A phenylalanine on a β-strand, surrounded by other hydrophobic side chains and a few aspartates, marks the site where a nanobody meets its target, caffeoyl-CoA O-methyltransferase.

Target sequence: MISSGRSFDFAFIDADKKNYDSYYEACLRLLRSGGLIVVDNALWGGQVMDSSFTDADTVAIRNLNEKIRDDERVDASLLSVGDGVYLARKR

Starting nanobody: QVQLVESGGGVVQPGRSLRLSCAASGFTSDDNFDGWYRQAPGKQRELVAYIIERFGVTRYADSVKGRFTISRDNSKNTMYLQMNSLKPEDTAVYYCARVPLEDLGHQYWGQGTQVTVSS

Structure prediction before any mutation:
């Protein structure tokens, strides 16, 4: 798909947490301007907000949330209810 | 003026069904993240289901999966939540909410509709 020069309008990230950063960067590369990334389980039952949780999956989600918050390549909104949903639209 | 208005709440017995509606008006784009949320007394508001119509995406909280169905009728600019096999723990004020995909900094909320499931 990248090799064909095609771009995508939408990507959904709900897979192995440790690779979320790699998935996010790949999605940004593949998406057209105005394309949407949805990261499900962005709060993961509140574990991400609690710094006492230091397991690899929780740290990966926390790091991605911080990256998205500061990422100038996207407009983003964290819907912080339940397990959380991060919406990021490529500029 | 943008507006979301919920309807269809009420008091029902366990095991019964209700269908909630969320009528949207004043929005300029059809590209939205639309969701149903609920809040029981003394509890945090939770996302129950959402739909991103443009991409054919629907997702549900585990507590309602298999019982609730979210849908949208674009001709009426209305989102629905079909709630089957209702349980007392589904008792809450239900809110619809919308985030326009072209303006992710704004989340719009309805006023809420009460659903009470009691024997």
């Amino acid at each position: 798909m990248i090799s064909s020069g095609r771009s995508f309008d939408f990507a959904f990230i709900d897979a192995d947490k440790k690779n979320y950063d790699s998935y996010y960067e790949a999605c940004l590369r593949l998406l057209r301007s105005g394309g949407l990334i949805v990261v499900d389980n962005a709060l993961w039952g509140g574990q991400v907000m609690d710094s006492s949780f230091t397991d690899a999956d929780t740290v990966a989600i926390r790091n991605l949330n911080e990256k998205i918050r500061d990422d100038e390549r996207v407009d983003a909104s964290l819907l912080s209810v339940g397990d959380g949903v991060y919406l990021a639209r490529k500029r | 003026q943008v507006q979301l208005v919920e309807s269809g709440g009420g008091v029902v017995q366990p095991g019964r069904s209700l269908r909630l509606s969320c009528a949207a008006s004043g929005f300029t784009s059809d590209d939205n993240f639309d969701g149903w949320y609920r809040q029981a007394p003394g509890k945090q508001r939770e996302l129950v289901a959402y739909i991103i119509e443009r991409f054919g995406v629907t997702r549900y909280a585990d507590s309602v999966k298999g019982r609730f169905t979210i849908s949208r009728d674009n001709s009426k600019n209305t989102m629905y939540l079909q709630m089957n096999s209702l349980k007392p723990e589904d008792t809450a004020v239900y809110y619809c909410a919308r985030v326009p995909l072209e303006d992710l900094g704004h989340q719009y909320w309805g006023q809420g509709t009460q659903v009470t499931v009691s024997s």

All structures and binding effects described here are computed predictions, with no experiment behind them. Numbering runs sequentially along each chain and follows no antibody scheme. Mutations are always in the binder, and each variant is built on the current lead, initially the starting nanobody.

## Variant 1: Y50H/L104N

Y50 in CDR2 rests on target V85, while L104 in CDR3 touches target L87 and A88 and has a backbone hydrogen bond with S77. What happens with histidine and asparagine in their places?

Prediction: Predicted binding is about the same, so the current lead stays. The pose shifts, H50 finds no lasting partner, and N104 meets target D75 and hydrogen-bonds to the A76 backbone. Binder L101 loses its hydrogen bond to target R89, but new contacts may compensate, including a salt bridge from binder D31 to that arginine.

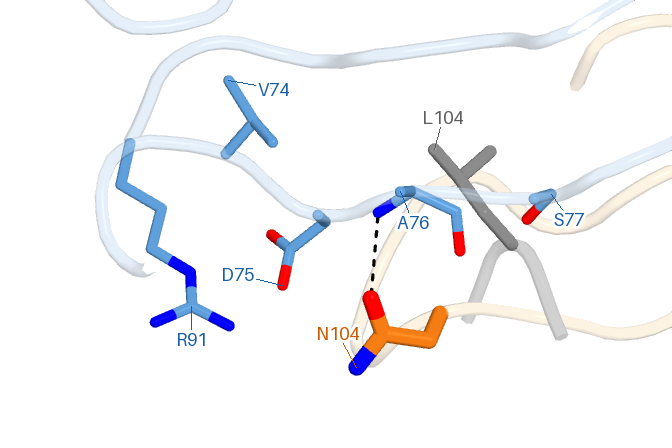
L104N near target D75, A76 and S77, with the old binder laid onto the new pose, the old side chain gray, the new one orange and target residues blue. Each close-up shows one of several predicted models, with close polar atoms joined by dashes; the text follows the consensus of the predictions, so the two can differ.

## Variant 2: R54T/R59D

In CDR2, R54 sits near the like-charged target R32, while R59 lies against target F12 and forms salt bridges with D14 and D40. How does the design fare with one charge removed and the other reversed?

Prediction: It is predicted to bind more weakly, and its pose is uncertain. Repulsion between D59 and the target aspartates could outweigh any relief at position 54.

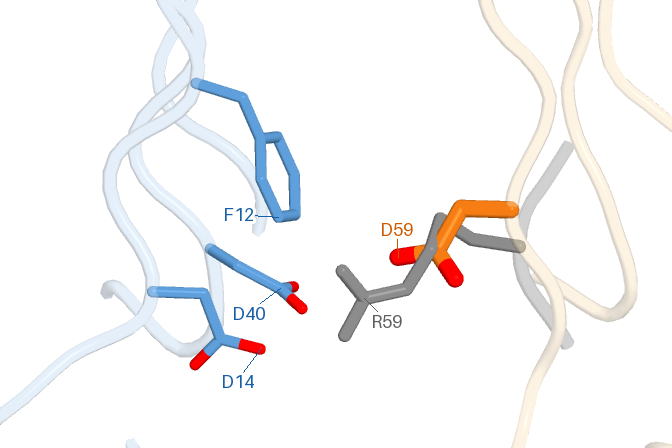
R59D beside target F12, D14 and D40.

## Variant 3: I52W/F55L/R59N

Within CDR2, I52 grazes target F10, L36 and V38, F55 covers target D9, F10 and L36, and R59 holds its salt bridges. What comes of enlarging the first, trimming the second and neutralizing the third?

Prediction: Predicted binding is weaker. With no reliable pose, crowding at 52, the missing ring at 55 and the lost charge are all possible causes.

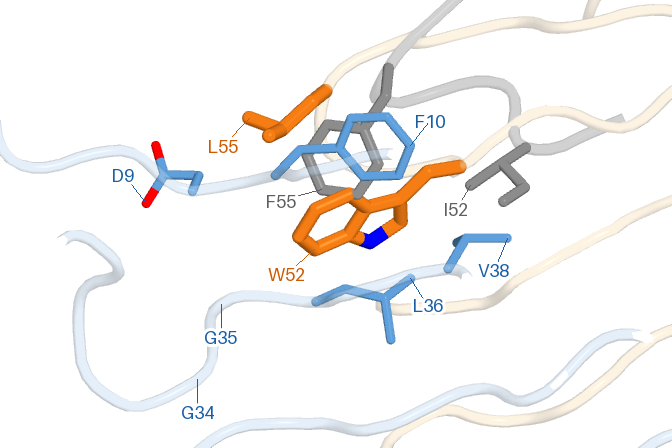
I52W and F55L with target D9, F10, L36 and V38.

## Variant 4: F55I/R59L

F55 and R59 lie against target F10 and F12, respectively. Do branched aliphatic side chains suit these aromatic partners?

Prediction: This variant is predicted to bind far more weakly and cannot be placed with confidence. Hydrophobicity alone seems insufficient, perhaps because the replacements lack the reach and flat surfaces of the originals.

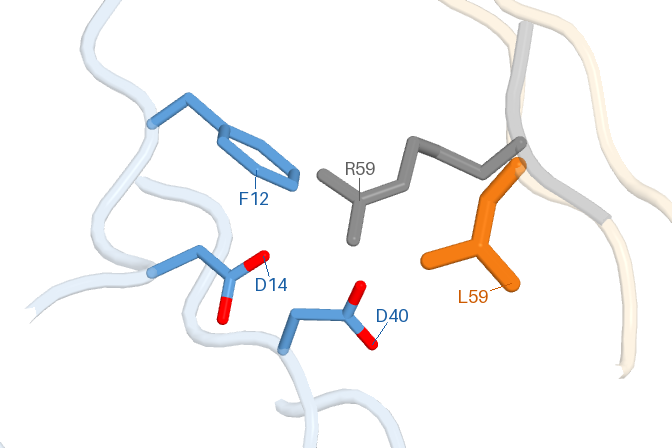
R59L near target F12, D14 and D40, overlaid on the earlier design's pose.

## Variant 5: I52F/L101E

I52 only brushes the target, whereas L101 in CDR3 contacts target L36 and has a backbone hydrogen bond with R89. What do a ring at 52 and an acid at 101 do?

Prediction: Predicted binding is much weaker, with no dependable pose. Pressing a carboxylate against a leucine would cost it its hydration, though the added ring may also be responsible.

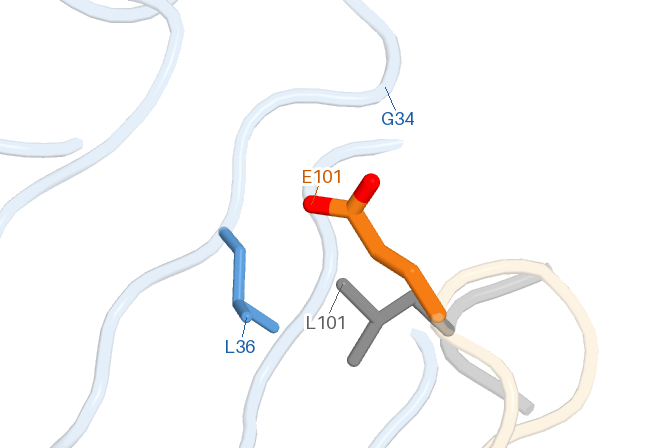
L101E next to target G34 and L36.

## Variant 6: F33N/Q107L

F33 in CDR1 sits on target L79 and L87, and Q107 in CDR3 just reaches the same L79. What if the first turns polar and the second hydrophobic?

Prediction: The nanobody is predicted to bind more weakly. Its placement is unclear, but a peripheral leucine probably cannot replace the packing of the F33 ring.

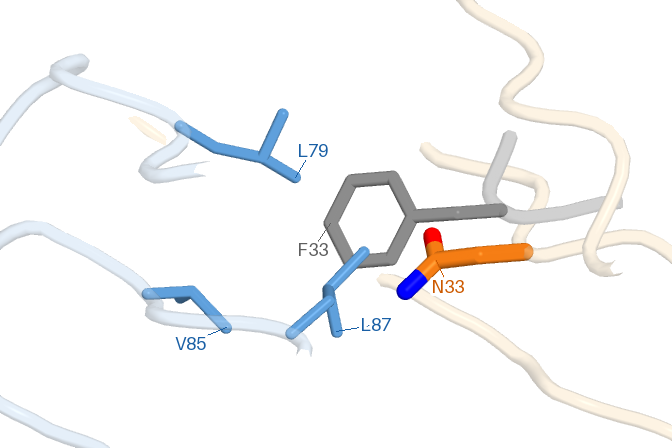
F33N among target L79, V85 and L87.

## Variant 7: D31Y/Y50W

D31 in CDR1 has no stable partner, and Y50 touches target V85. How does the site respond to larger, aromatic side chains at both?

Prediction: Predicted binding is stronger, and this becomes the current lead. Y31 hydrogen-bonds to the backbone of target G34, and W50 lies against target F12 and V38. Binder I52 now engages target F10, while binder L104 trades target A88 for D75. The broad indole plausibly covers the hydrophobic strands better, although either mutation could account for the gain.

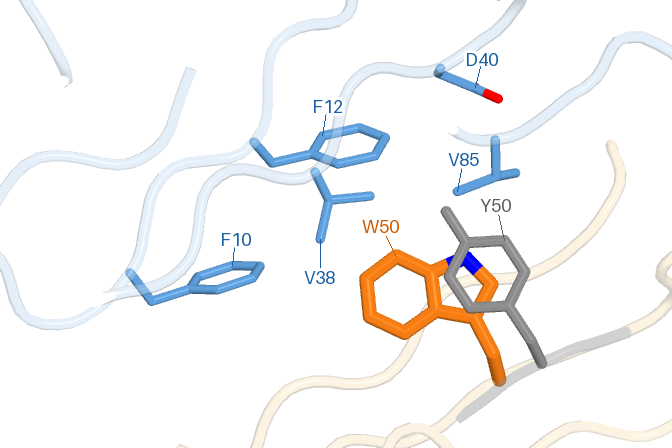
Y50W with target F10, F12, V38 and V85.

## Variant 8: Y31D/L104I/Q107F

Y31 bonds to target G34, L104 contacts target D75, A76, S77 and L87, and Q107 skims target L79. What follows from restoring the aspartate, moving the branch at 104 and adding a ring at 107?

Prediction: The combination is predicted to bind more weakly. F107 gains packing on target L79, but D31 makes no hydrogen bond to target G34, I104 misses target S77, and binder I52 slips off target F10. These losses may outweigh the new packing.

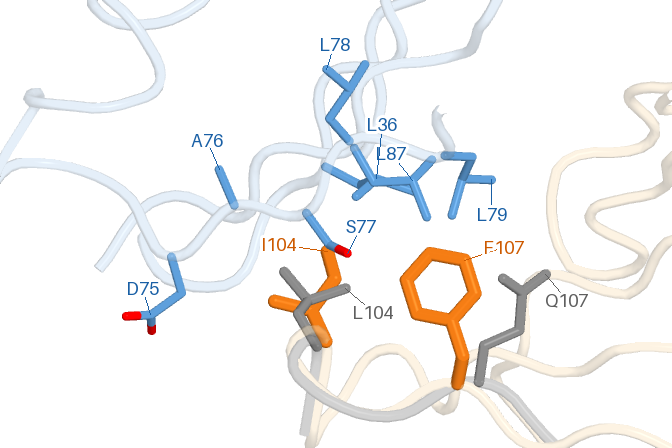
L104I and Q107F near target D75, A76, L79 and L87.

## Variant 9: R59W/L104I

R59 still touches target F12 and pairs with D14 and D40, while L104 spans target D75 to S77 and L87. What does tryptophan at 59 do alongside isoleucine at 104?

Prediction: This design is predicted to bind more tightly, and both mutations join the current lead. W59 packs against target F12 without the salt bridges, and I104 keeps target D75, A76 and L87. Aspartate, asparagine and leucine at 59 all appear in less favorable variants, suggesting that a long reach and a flat face, shared by arginine and tryptophan, matter more than charge. No variant isolates that effect.

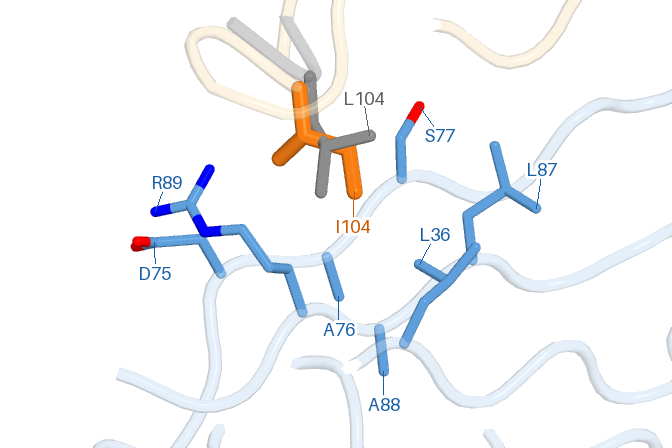
L104I amid target D75, A76, S77 and L87.

## Variant 10: W50Y/F55Y

W50 now rests on target F12, and F55 on target D9, F10 and L36. How does tyrosine serve at both positions?

Prediction: Predicted binding is far weaker. Y55 keeps its packing and adds a hydrogen bond to the backbone of target D9, but Y50 hardly reaches target F12 and V38. Losing the indole is a likely cause, though partly burying the new hydroxyl at 55 could also cost something.

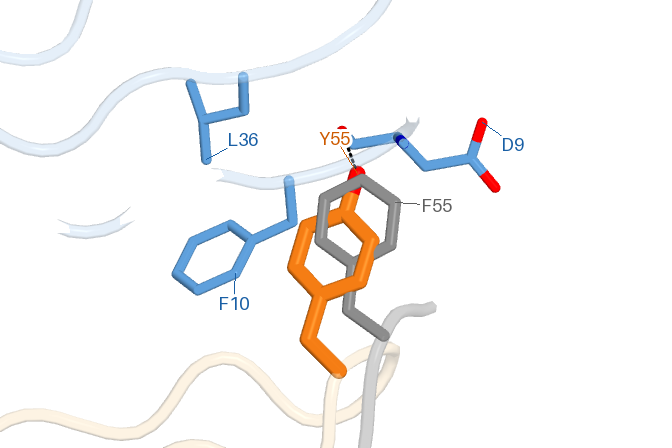
F55Y beside target D9, F10 and L36.

## Variant 11: L101W/I104G

L101 leans on target L36, and I104 on target D75, A76 and L87. What happens when one grows and the other loses its side chain?

Prediction: The variant is predicted to bind much more weakly, and no clear pose emerges. Glycine removes packing surface and may loosen CDR3, while tryptophan may not fit at 101.

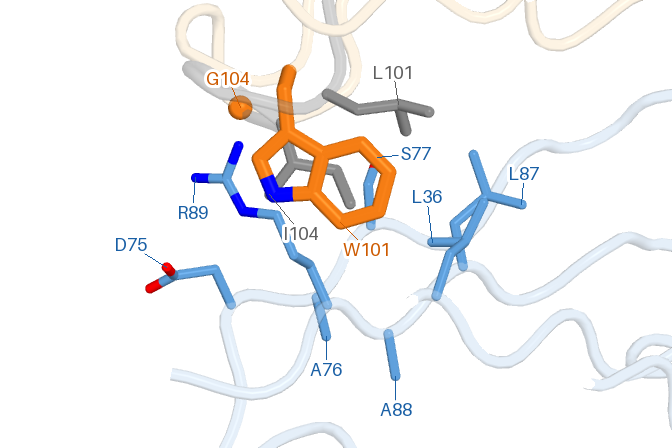
L101W and I104G with target L36, D75, A76 and L87.

## Variant 12: I52M/I104T/Q107M

I52 contacts target F10, I104 sits by target A76 and L87, and Q107 grazes target L79. How do two flexible methionines and a threonine compare?

Prediction: Predicted binding is far weaker, and the geometry is unresolved. Threonine retains isoleucine's branching but is smaller and more polar, which may suit target L87 poorly. The methionines could contribute too.

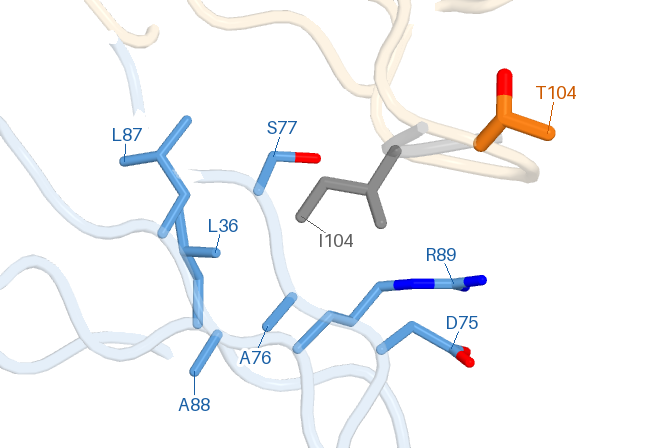
I104T near target D75, A76 and L87.

## Variant 13: W50Y/E102L/H106T

W50 lies on target F12. In CDR3, E102 lightly touches target R89, and H106 has no regular contact. What results from a smaller ring together with these loop changes?

Prediction: The design is predicted to bind far more weakly. No trustworthy pose explains why, but reduced coverage of target F12 would agree with variant 10.

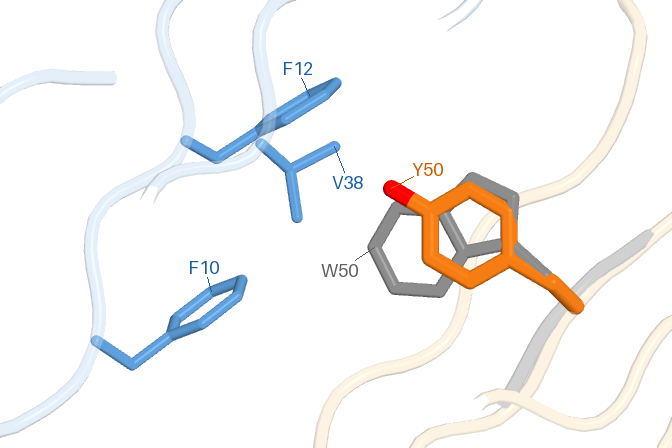
W50Y by target F10, F12 and V38, superimposed on the earlier design's pose.

## Variant 14: Y31D/W50Y/G56D

Y31 bonds to target G34 and W50 meets target F12, while G56 in CDR2 has no steady partner. What if the first two revert and the glycine becomes aspartate?

Prediction: Predicted binding is much weaker, with an uncertain pose. Undoing variant 7 probably removes useful contacts, and aspartate may strain a backbone shape that glycine allows.

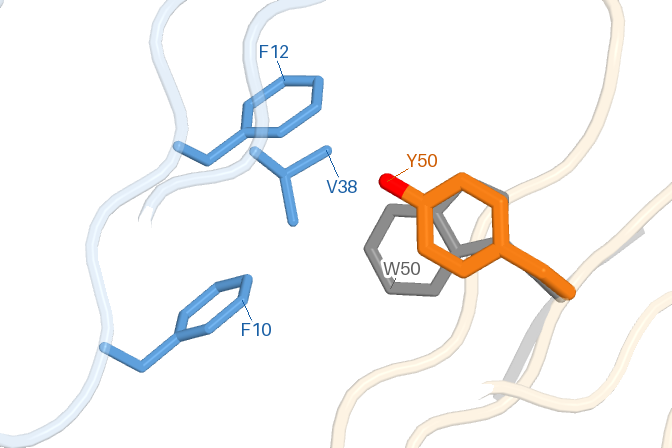
W50Y with target F10, F12 and V38.

## Variant 15: F33H/I52F

F33 covers target L79 and L87, and I52 touches target F10. How do a more polar ring at 33 and a new ring at 52 fare?

Prediction: Together they are predicted to bind far more weakly, without a settled pose. Histidine may be a poor partner for the leucines, and phenylalanine may crowd CDR2.

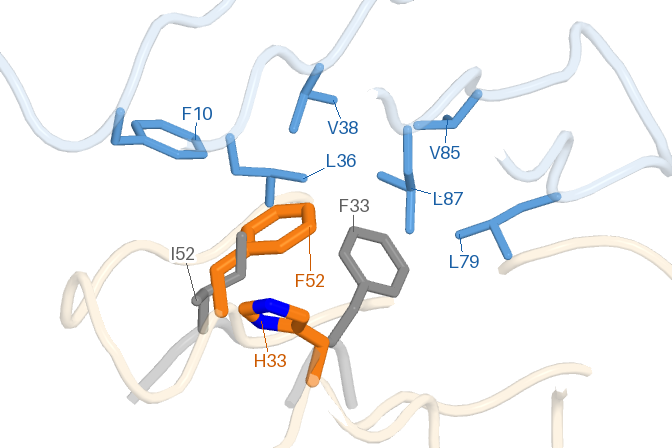
I52F and F33H among target F10, L36, L79 and L87.

## Variant 16: L101Q/I104K

L101 contacts target L36, while I104 lies against target D75, A76 and L87. What do an amide and a positive charge bring here?

Prediction: Predicted binding is much weaker, and the placement is unreliable. Although lysine could in principle pair with target D75, both mutations put polar groups near target leucines, which probably costs more.

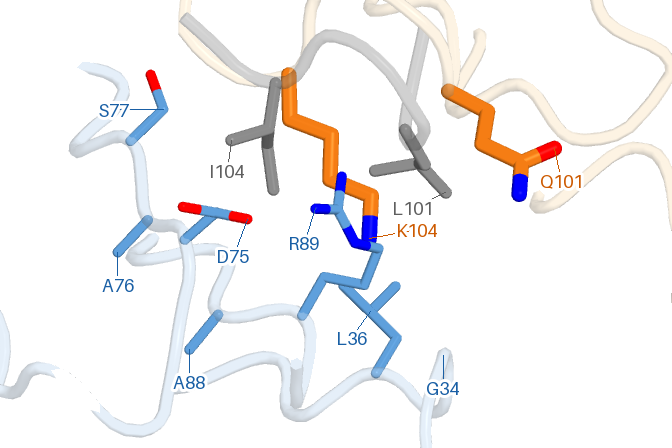
I104K and L101Q near target L36, D75 and A76, laid onto the earlier design's pose.

## Variant 17: V57Y/G105K/H106T

V57 in CDR2 touches target F10, whereas G105 and H106 in CDR3 make no lasting contact. What is the effect of tyrosine, lysine and threonine there?

Prediction: The variant is predicted to bind more tightly and becomes the current lead. Y57 spans target F10 and F12, K105 hydrogen-bonds to the backbone of target A76, and T106 has no steady partner. Binder W50 and I104 also pick up target V38 and A88, respectively. Wider aromatic packing and the new hydrogen bond may both help.

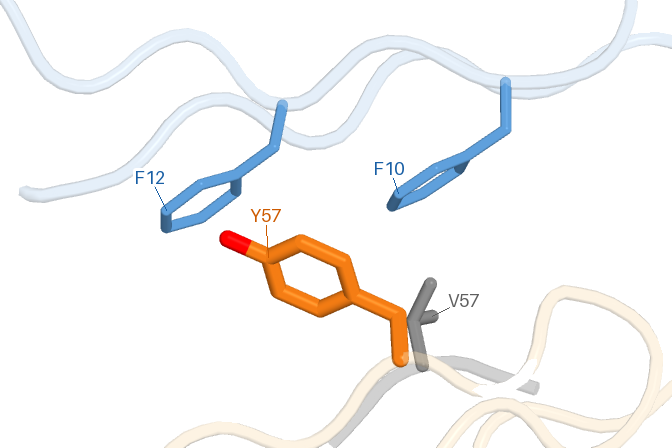
V57Y beside target F10 and F12.

## What this target wants

Variant 17 is the best design overall, carrying D31Y/Y50W/V57Y/R59W/L104I/G105K/H106T. Its predicted binding is far stronger than that of the starting nanobody, and its interface is modelled with moderate confidence.

Final nanobody: QVQLVESGGGVVQPGRSLRLSCAASGFTSDYNFDGWYRQAPGKQRELVAWIIERFGYTWYADSVKGRFTISRDNSKNTMYLQMNSLKPEDTAVYYCARVPLEDIKTQYWGQGTQVTVSS

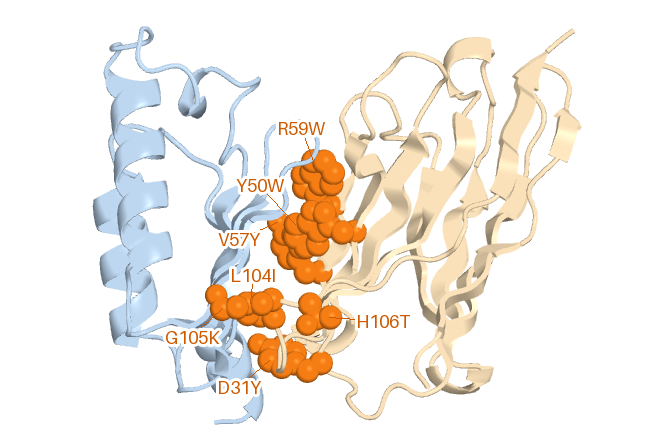
The final complex, with the target pale blue, the binder pale orange and side chains that differ from the start as orange spheres.

The predictions favor broad hydrophobic coverage of the target's strands. In CDR2, this means aromatic W50, F55, Y57 and W59 over the patch around target F10 and F12, with a compact isoleucine at 52. Binder F33 and V99 cover target L79 and L87, and framework Y37 and L47 meet target V81. In CDR3, medium aliphatic side chains at 101 and 104 suit target L36 and L87. Binder Y31 and K105 add hydrogen bonds to the target backbone, while the salt bridges at 59 appear dispensable.

Because every variant combines mutations, advice on single positions remains an inference. With that caution, the predictions argue against shrinking W50, placing short side chains at 59 or rings at 52, and making 33 or 101 polar. Glycine or a polar residue at 104 also looks risky, although asparagine is tolerated in one shifted pose.